The target was a ribbon-helix-helix domain-containing protein from Rhodobacterales.

Target sequence: MTQVPPVPAGRPVKHSLSLRGHRTSVSLEAEFWTAFRALAARRNLALNALAAQIDVRRGDVGLASAIRVAVLADLLDRVEDAGSSDRPPSPVEDFGTDR

Starting nanobody, numbered sequentially: QVQLVESGGGLVQAGDSLRLSCAASGRTSSLRSIAWFRQAPGKEREFVAAINWLFGFEYYADSVRGRFTISKDNAKNTVNLRMNSLKSEDTAIYYCAARLRKRVGRIERASLYAYWGQGTQVTVSS

Computed backbone of the complex, before any changes:
């Protein structure tokens, strides 16, 4: 009997961020830390400065969740649209696509 | 439905500054981005600047980077384009455009924008 090996769990990693002189702990998966640092670099911002910008706009959403959404939003604004590819649209393109 | 109304165009001299505004109304919760495009006579429409609706991330064409600033006034659902150090090549009709949340792709792609204002003329004399 062949078992599919478990995919390693993407456990959140905890790091401290400084927001206007106050330390706050945030837990994100390693892939999200990588993407968050890349977003800061593209914006020419220190990581704490980017976190502060996200913090003021998050409303009632937790900071970790707001950071994940901010990272995703920026990446979605940079992907090649489906109309410029020879391959079929991916299933991810289906949310909000008008038919 | 989203409606866009531009204002602030005019005639200025090279080196001057000008501020364009785009007031968005209607179902603005459905927006992903607002962008400015421009079209000079005899030329194709080109991307100028855009702002992500939720997080306010700014995007600029290389030709305007460092001279133009896009910003969003969340309280008024207004997007502003402050244009400094204007050059004669900035002369064009400037259009505000809105992209719905369902449209994924490069923010500078005009084909992704469903709603367009009527345009406002900017003329820069040398």

All structures and binding outcomes below were predicted computationally rather than measured.

## Step 1: position 57

F57->E made a far poorer predicted binder. In CDR2, the phenylalanine had rested against target L39, R43, L50, A70 and D74, whereas the variant could not be placed reliably. Glutamate probably suited neither the nonpolar residues nor the neighbouring acid.

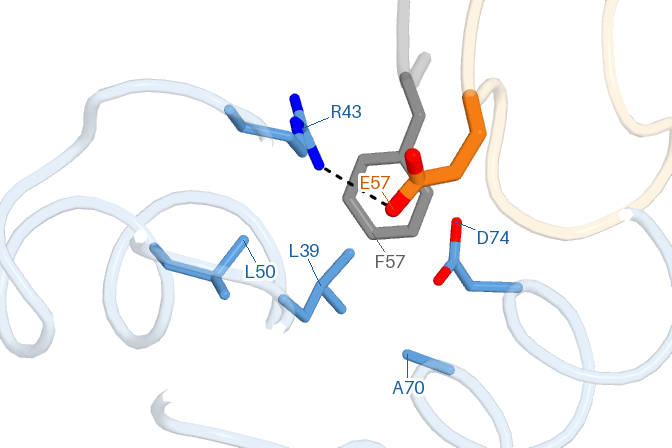
F57->E beside target L39, R43, L50, A70 and D74, with the old side chain gray, the new one orange and target residues blue. Here and below, any dashes link polar atoms that lie close in one sampled model; only those that persist from model to model count as bonds in the text.

## Step 2: position 55

With F55->W, the modelled interaction got stronger, and the variant became the parent sequence. The CDR2 phenylalanine had contacted target V69, A70 and A73. Tryptophan gave up A73 but reached I54, R57 and A66, suggesting that its larger ring covered this mostly nonpolar helical surface better. Its backbone remained hydrogen-bonded to target R57 and also engaged Q53, while binder R32 gained a salt bridge to target D77.

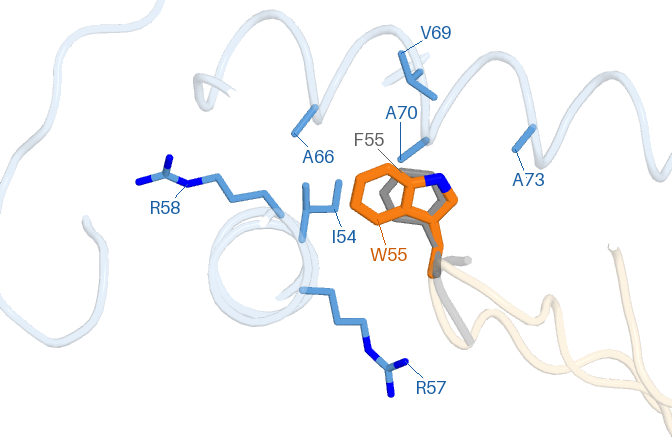
F55->W among target I54, R57, A66, V69, A70 and A73.

## Step 3: position 105

G105->D was predicted to be severely damaging. The CDR3 glycine had formed a backbone hydrogen bond with target L76, and no dependable complex emerged without it. Aspartate may have crowded this close approach or been repelled by target D77, E80 and D81.

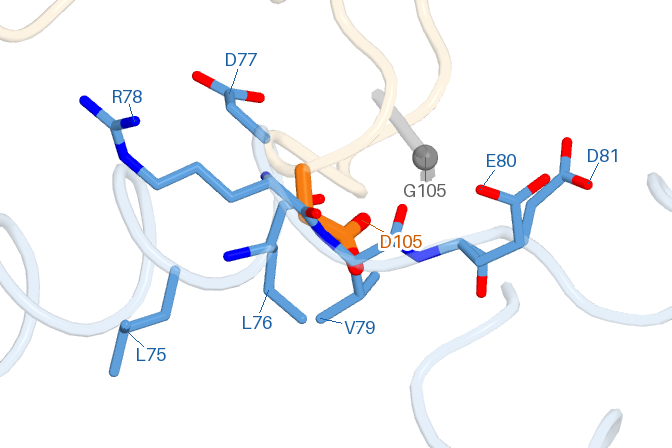
G105->D, overlaid on the earlier pose, near target L76, D77, E80 and D81.

## Step 4: positions 57, 99, 107 and 109

F57->Y + R99->Y + I107->L + R109->I was predicted to bind far more weakly, with no reliable placement. The replacements removed CDR3 salt bridges from R99 to target D77 and from R109 to target D81, and brought a hydroxyl to the largely nonpolar site of binder F57. Their individual effects could not be separated.

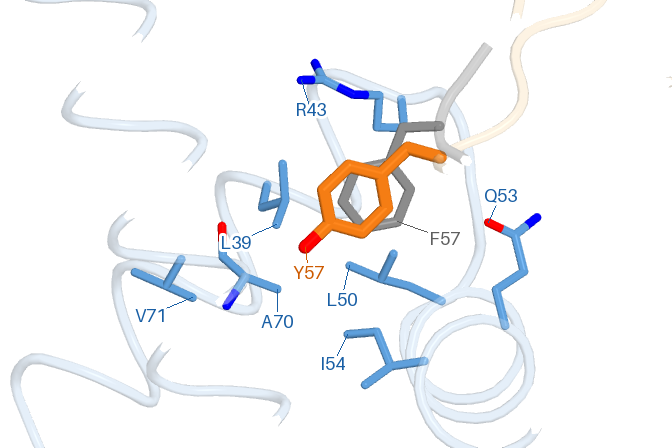
F57->Y among target L39, R43, L50, I54 and A70.

## Step 5: positions 52, 56, 59 and 99

N52->D + G56->R + Y59->F + R99->E greatly weakened the modelled interaction and left the pose uncertain. Binder N52 and R99 had both bonded to target D77, so acids there probably exchanged attraction for repulsion. Phenylalanine also lacked the hydroxyl available to Y59 for hydrogen bonding to target D74.

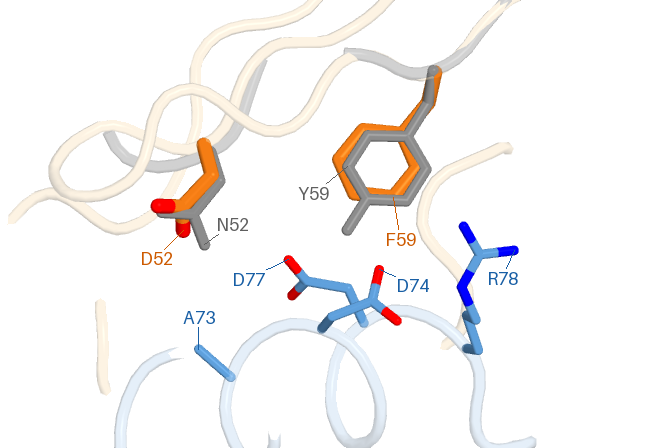
Y59->F and N52->D, overlaid on the earlier pose, near target A73, D74, D77 and R78.

## Step 6: positions 52 and 107

N52->D + I107->L gave a much poorer predicted binder. Leucine preserved isoleucine's packing and backbone bond with target D77, but aspartate replaced a hydrogen bond to that residue with a nearby like charge. Binder Y59 also lost its packing against target D77 and R78. Repulsion was the likelier cause, although neither replacement was tested alone.

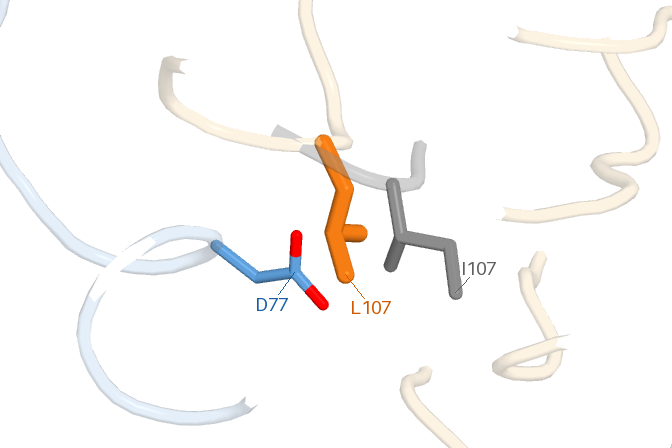
I107->L beside target D77.

## Step 7: positions 102 and 105

Predicted binding weakened with K102->N + G105->N. Neither residue at 102 made a lasting contact. N105 traded glycine's backbone bond with target L76 for contacts with D81, the pose moved, and binder W55 lost its backbone bond to target R57. Even a neutral side chain at 105 may have displaced the loop.

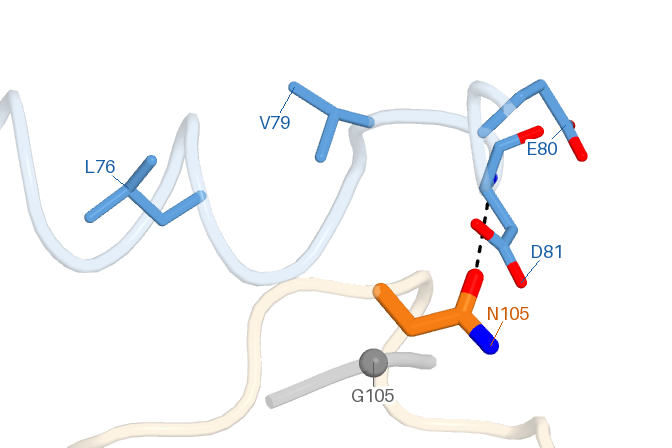
G105->N near target L76, V79, E80 and D81.

## Step 8: positions 54 and 108

L54->R + E108->S was predicted to be advantageous and was carried forward. The CDR2 leucine had only grazed target R57, whereas the longer arginine hydrogen-bonded to the backbone of target R58. Position 108 made no persistent contact either way, though removing an acid may have helped against this acidic target. The gain came despite losing the bond between binder G105 and target L76.

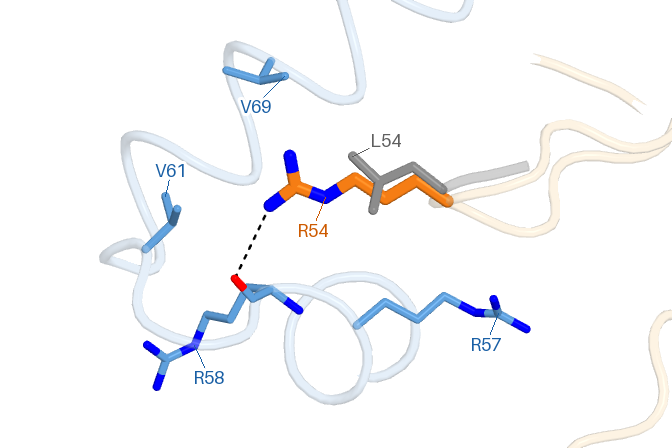
L54->R near target R57, R58, V61 and V69.

## Step 9: positions 32, 56, 58 and 106

R32->G + G56->E + E58->P + R106->K was predicted to bind more tightly and became the parent sequence. Where glycine had hardly made contact, E56 packed against target R57 and formed a salt bridge with it. K106 kept the backbone bond to target V79 and exchanged a bond to R78 for a salt bridge with E80. P58 retained the backbone bond to target R43, and position 32 gave up only a marginal contact.

The pose shifted, and binder W55 lost its bond to target Q53. The new charge pairs plausibly explained the gain, but this step isolated neither.

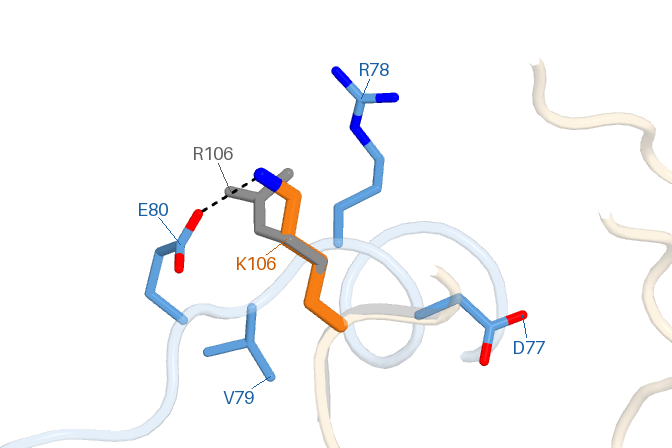
R106->K near target D77, R78, V79 and E80, with the old binder overlaid on the new pose.

## Step 10: positions 99 and 115

The modelled interaction got much weaker with R99->I + Y115->F. Both CDR3 positions disengaged, removing the salt bridge to target D77 and the packing against target T97. Binder K106 also stopped packing against target E80. A new hydrogen bond from binder Y59 to target D77 evidently did not compensate.

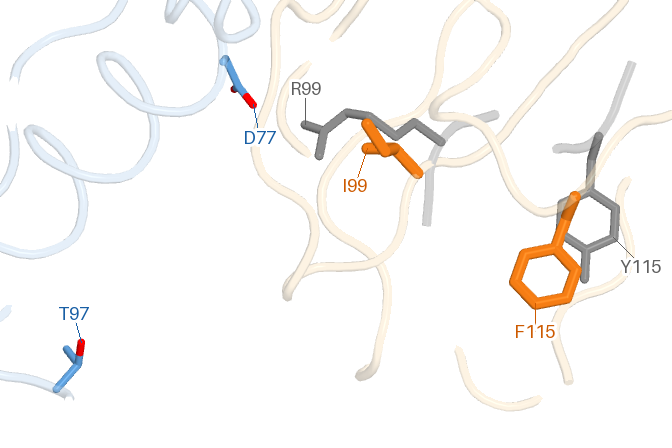
Y115->F and R99->I with target D77 and T97.

## Step 11: positions 52 and 59

N52->H + Y59->Q was a poorer predicted binder, with a shifted pose. Histidine lay against target A73 instead of hydrogen-bonding to D77. Glutamine only brushed the surface, where tyrosine had bonded to target R43 and D74 and packed against R43 and D77. Polarity alone apparently could not substitute for the original shapes.

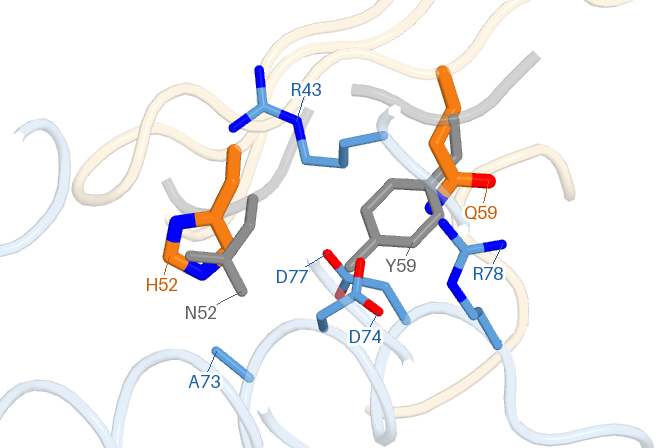
Y59->Q and N52->H near target R43, A73, D74, D77 and R78.

## Step 12: position 111

S111->H was predicted to be tolerated, with essentially no change, and was not adopted. The CDR3 serine had no stable contact, and histidine merely skimmed target D81, D86 and P89 in a shifted pose, consistent with a peripheral position.

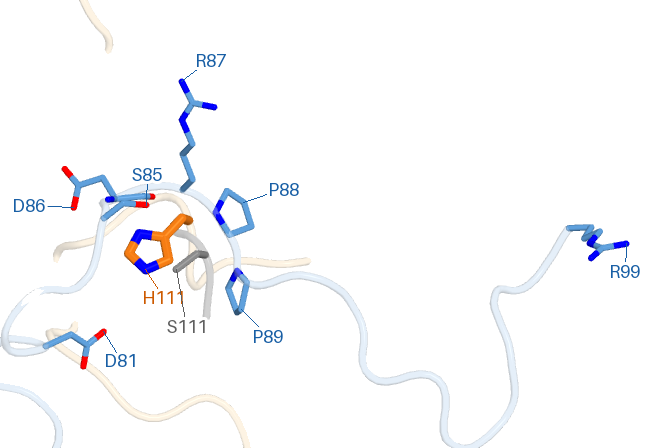
S111->H near target D81, D86 and P89.

## Step 13: positions 110 and 111

A110->M + S111->N was predicted to be highly damaging. Neither original residue had engaged the target steadily, and afterwards only N111 grazed target R87 and P89. The pose moved and binder V104 came away from target L76, but the local contacts did not explain so large a loss.

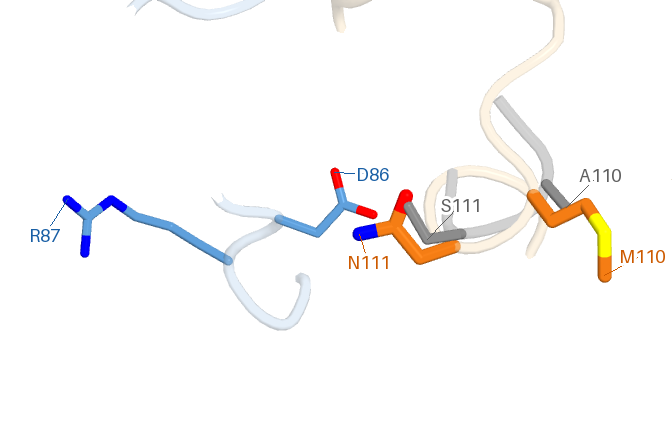
S111->N and A110->M near target D86 and R87, with the old binder overlaid on the new pose.

## Step 14: positions 56, 99, 109 and 111

For E56->N + R99->T + R109->Y + S111->A, predicted binding fell sharply and no credible pose remained. The first three replacements neutralized the salt-bridge partners of target R57, of D77, and of E80 and D81, respectively. Their combined loss probably mattered more than the change at peripheral position 111.

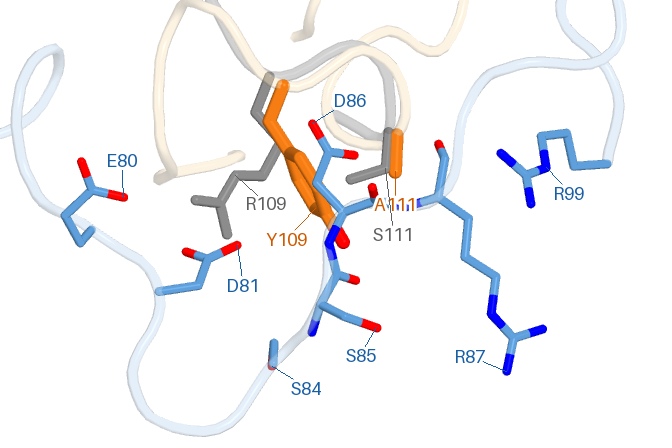
R109->Y and S111->A, overlaid on the earlier pose, near target E80, D81, S84 and D86.

## Step 15: positions 99, 109, 114 and 115

R99->K + R109->Y + A114->Y + Y115->I yielded a far poorer predicted binder that could not be positioned with confidence. Lysine conserved the charge at 99, but tyrosine at 109 could not form salt bridges with target E80 and D81. The remaining replacements reshaped the surface facing target T97. No single cause could be assigned.

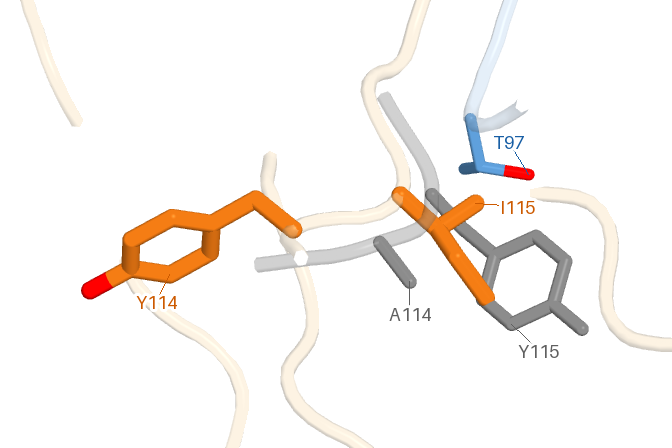
A114->Y and Y115->I, overlaid on the earlier pose, near target T97.

## Step 16: position 56

E56->L was predicted to bind more weakly. Leucine still lay against target R57, but the salt bridge was gone; the pose shifted, and binder Y59 gained a hydrogen bond to target D77. This single replacement suggested that glutamate's charge contributed beyond its packing.

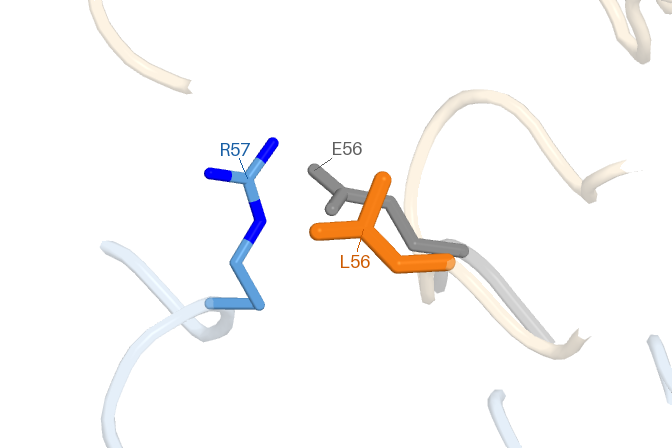
E56->L beside target R57.

## Step 17: positions 58 and 105

P58->R + G105->D made the modelled interaction far weaker. Arginine kept proline's backbone bond to target R43, and position 105 still touched the target only lightly. However, the pose moved and binder K106 lost its backbone bond to target V79. Aspartate was the likelier cause, given its effect alone in step 3.

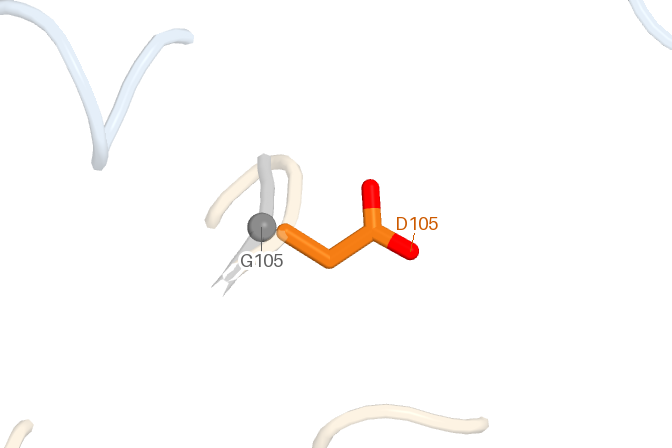
G105->D, with the old binder overlaid on the new pose and no target residue close enough to be drawn.

## Final design

The best design came from step 9 and carried R32->G + L54->R + F55->W + G56->E + E58->P + R106->K + E108->S. It had a confidently modelled interface and was predicted to bind far more tightly than the starting nanobody.

Final sequence: QVQLVESGGGLVQAGDSLRLSCAASGRTSSLGSIAWFRQAPGKEREFVAAINWRWEFPYYADSVRGRFTISKDNAKNTVNLRMNSLKSEDTAIYYCAARLRKRVGKISRASLYAYWGQGTQVTVSS

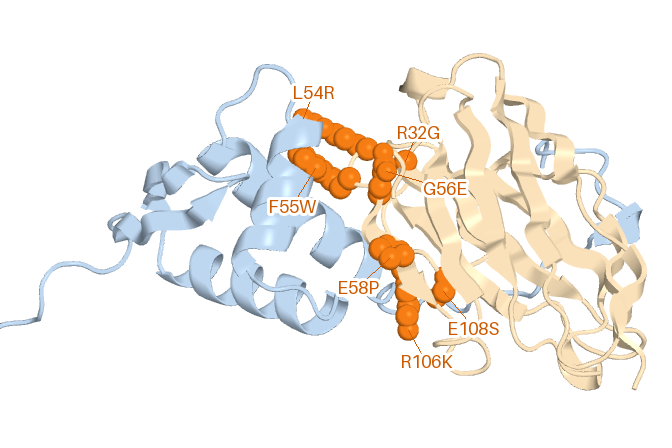
The final complex, with the target pale blue, the binder pale orange and side chains that differ from the start shown as orange spheres.

In CDR2, the predictions favored aromatic residues against the target's helices: W55 over I54, A66, V69 and A70; F57 against L39, L50 and A70; and Y59 hydrogen-bonded to R43 and D74. Alongside them, they favored an acid at binder position 56 facing target R57 and, less certainly, arginine at 54 reaching the backbone of target R58.

At the target's acidic stretch, they favored neutral hydrogen-bonding or basic side chains: binder N52 and R99 for D77, and K106 and R109 for E80 and D81. Binder K106 and I107 also paired through their backbones with target V79 and D77, with glycine preferred at 105.

The changes to avoid were acids at binder positions 57 and 105 and, probably, an acid at 52 or loss of the arginines at 99 and 109. Those last three positions were only ever altered together with others.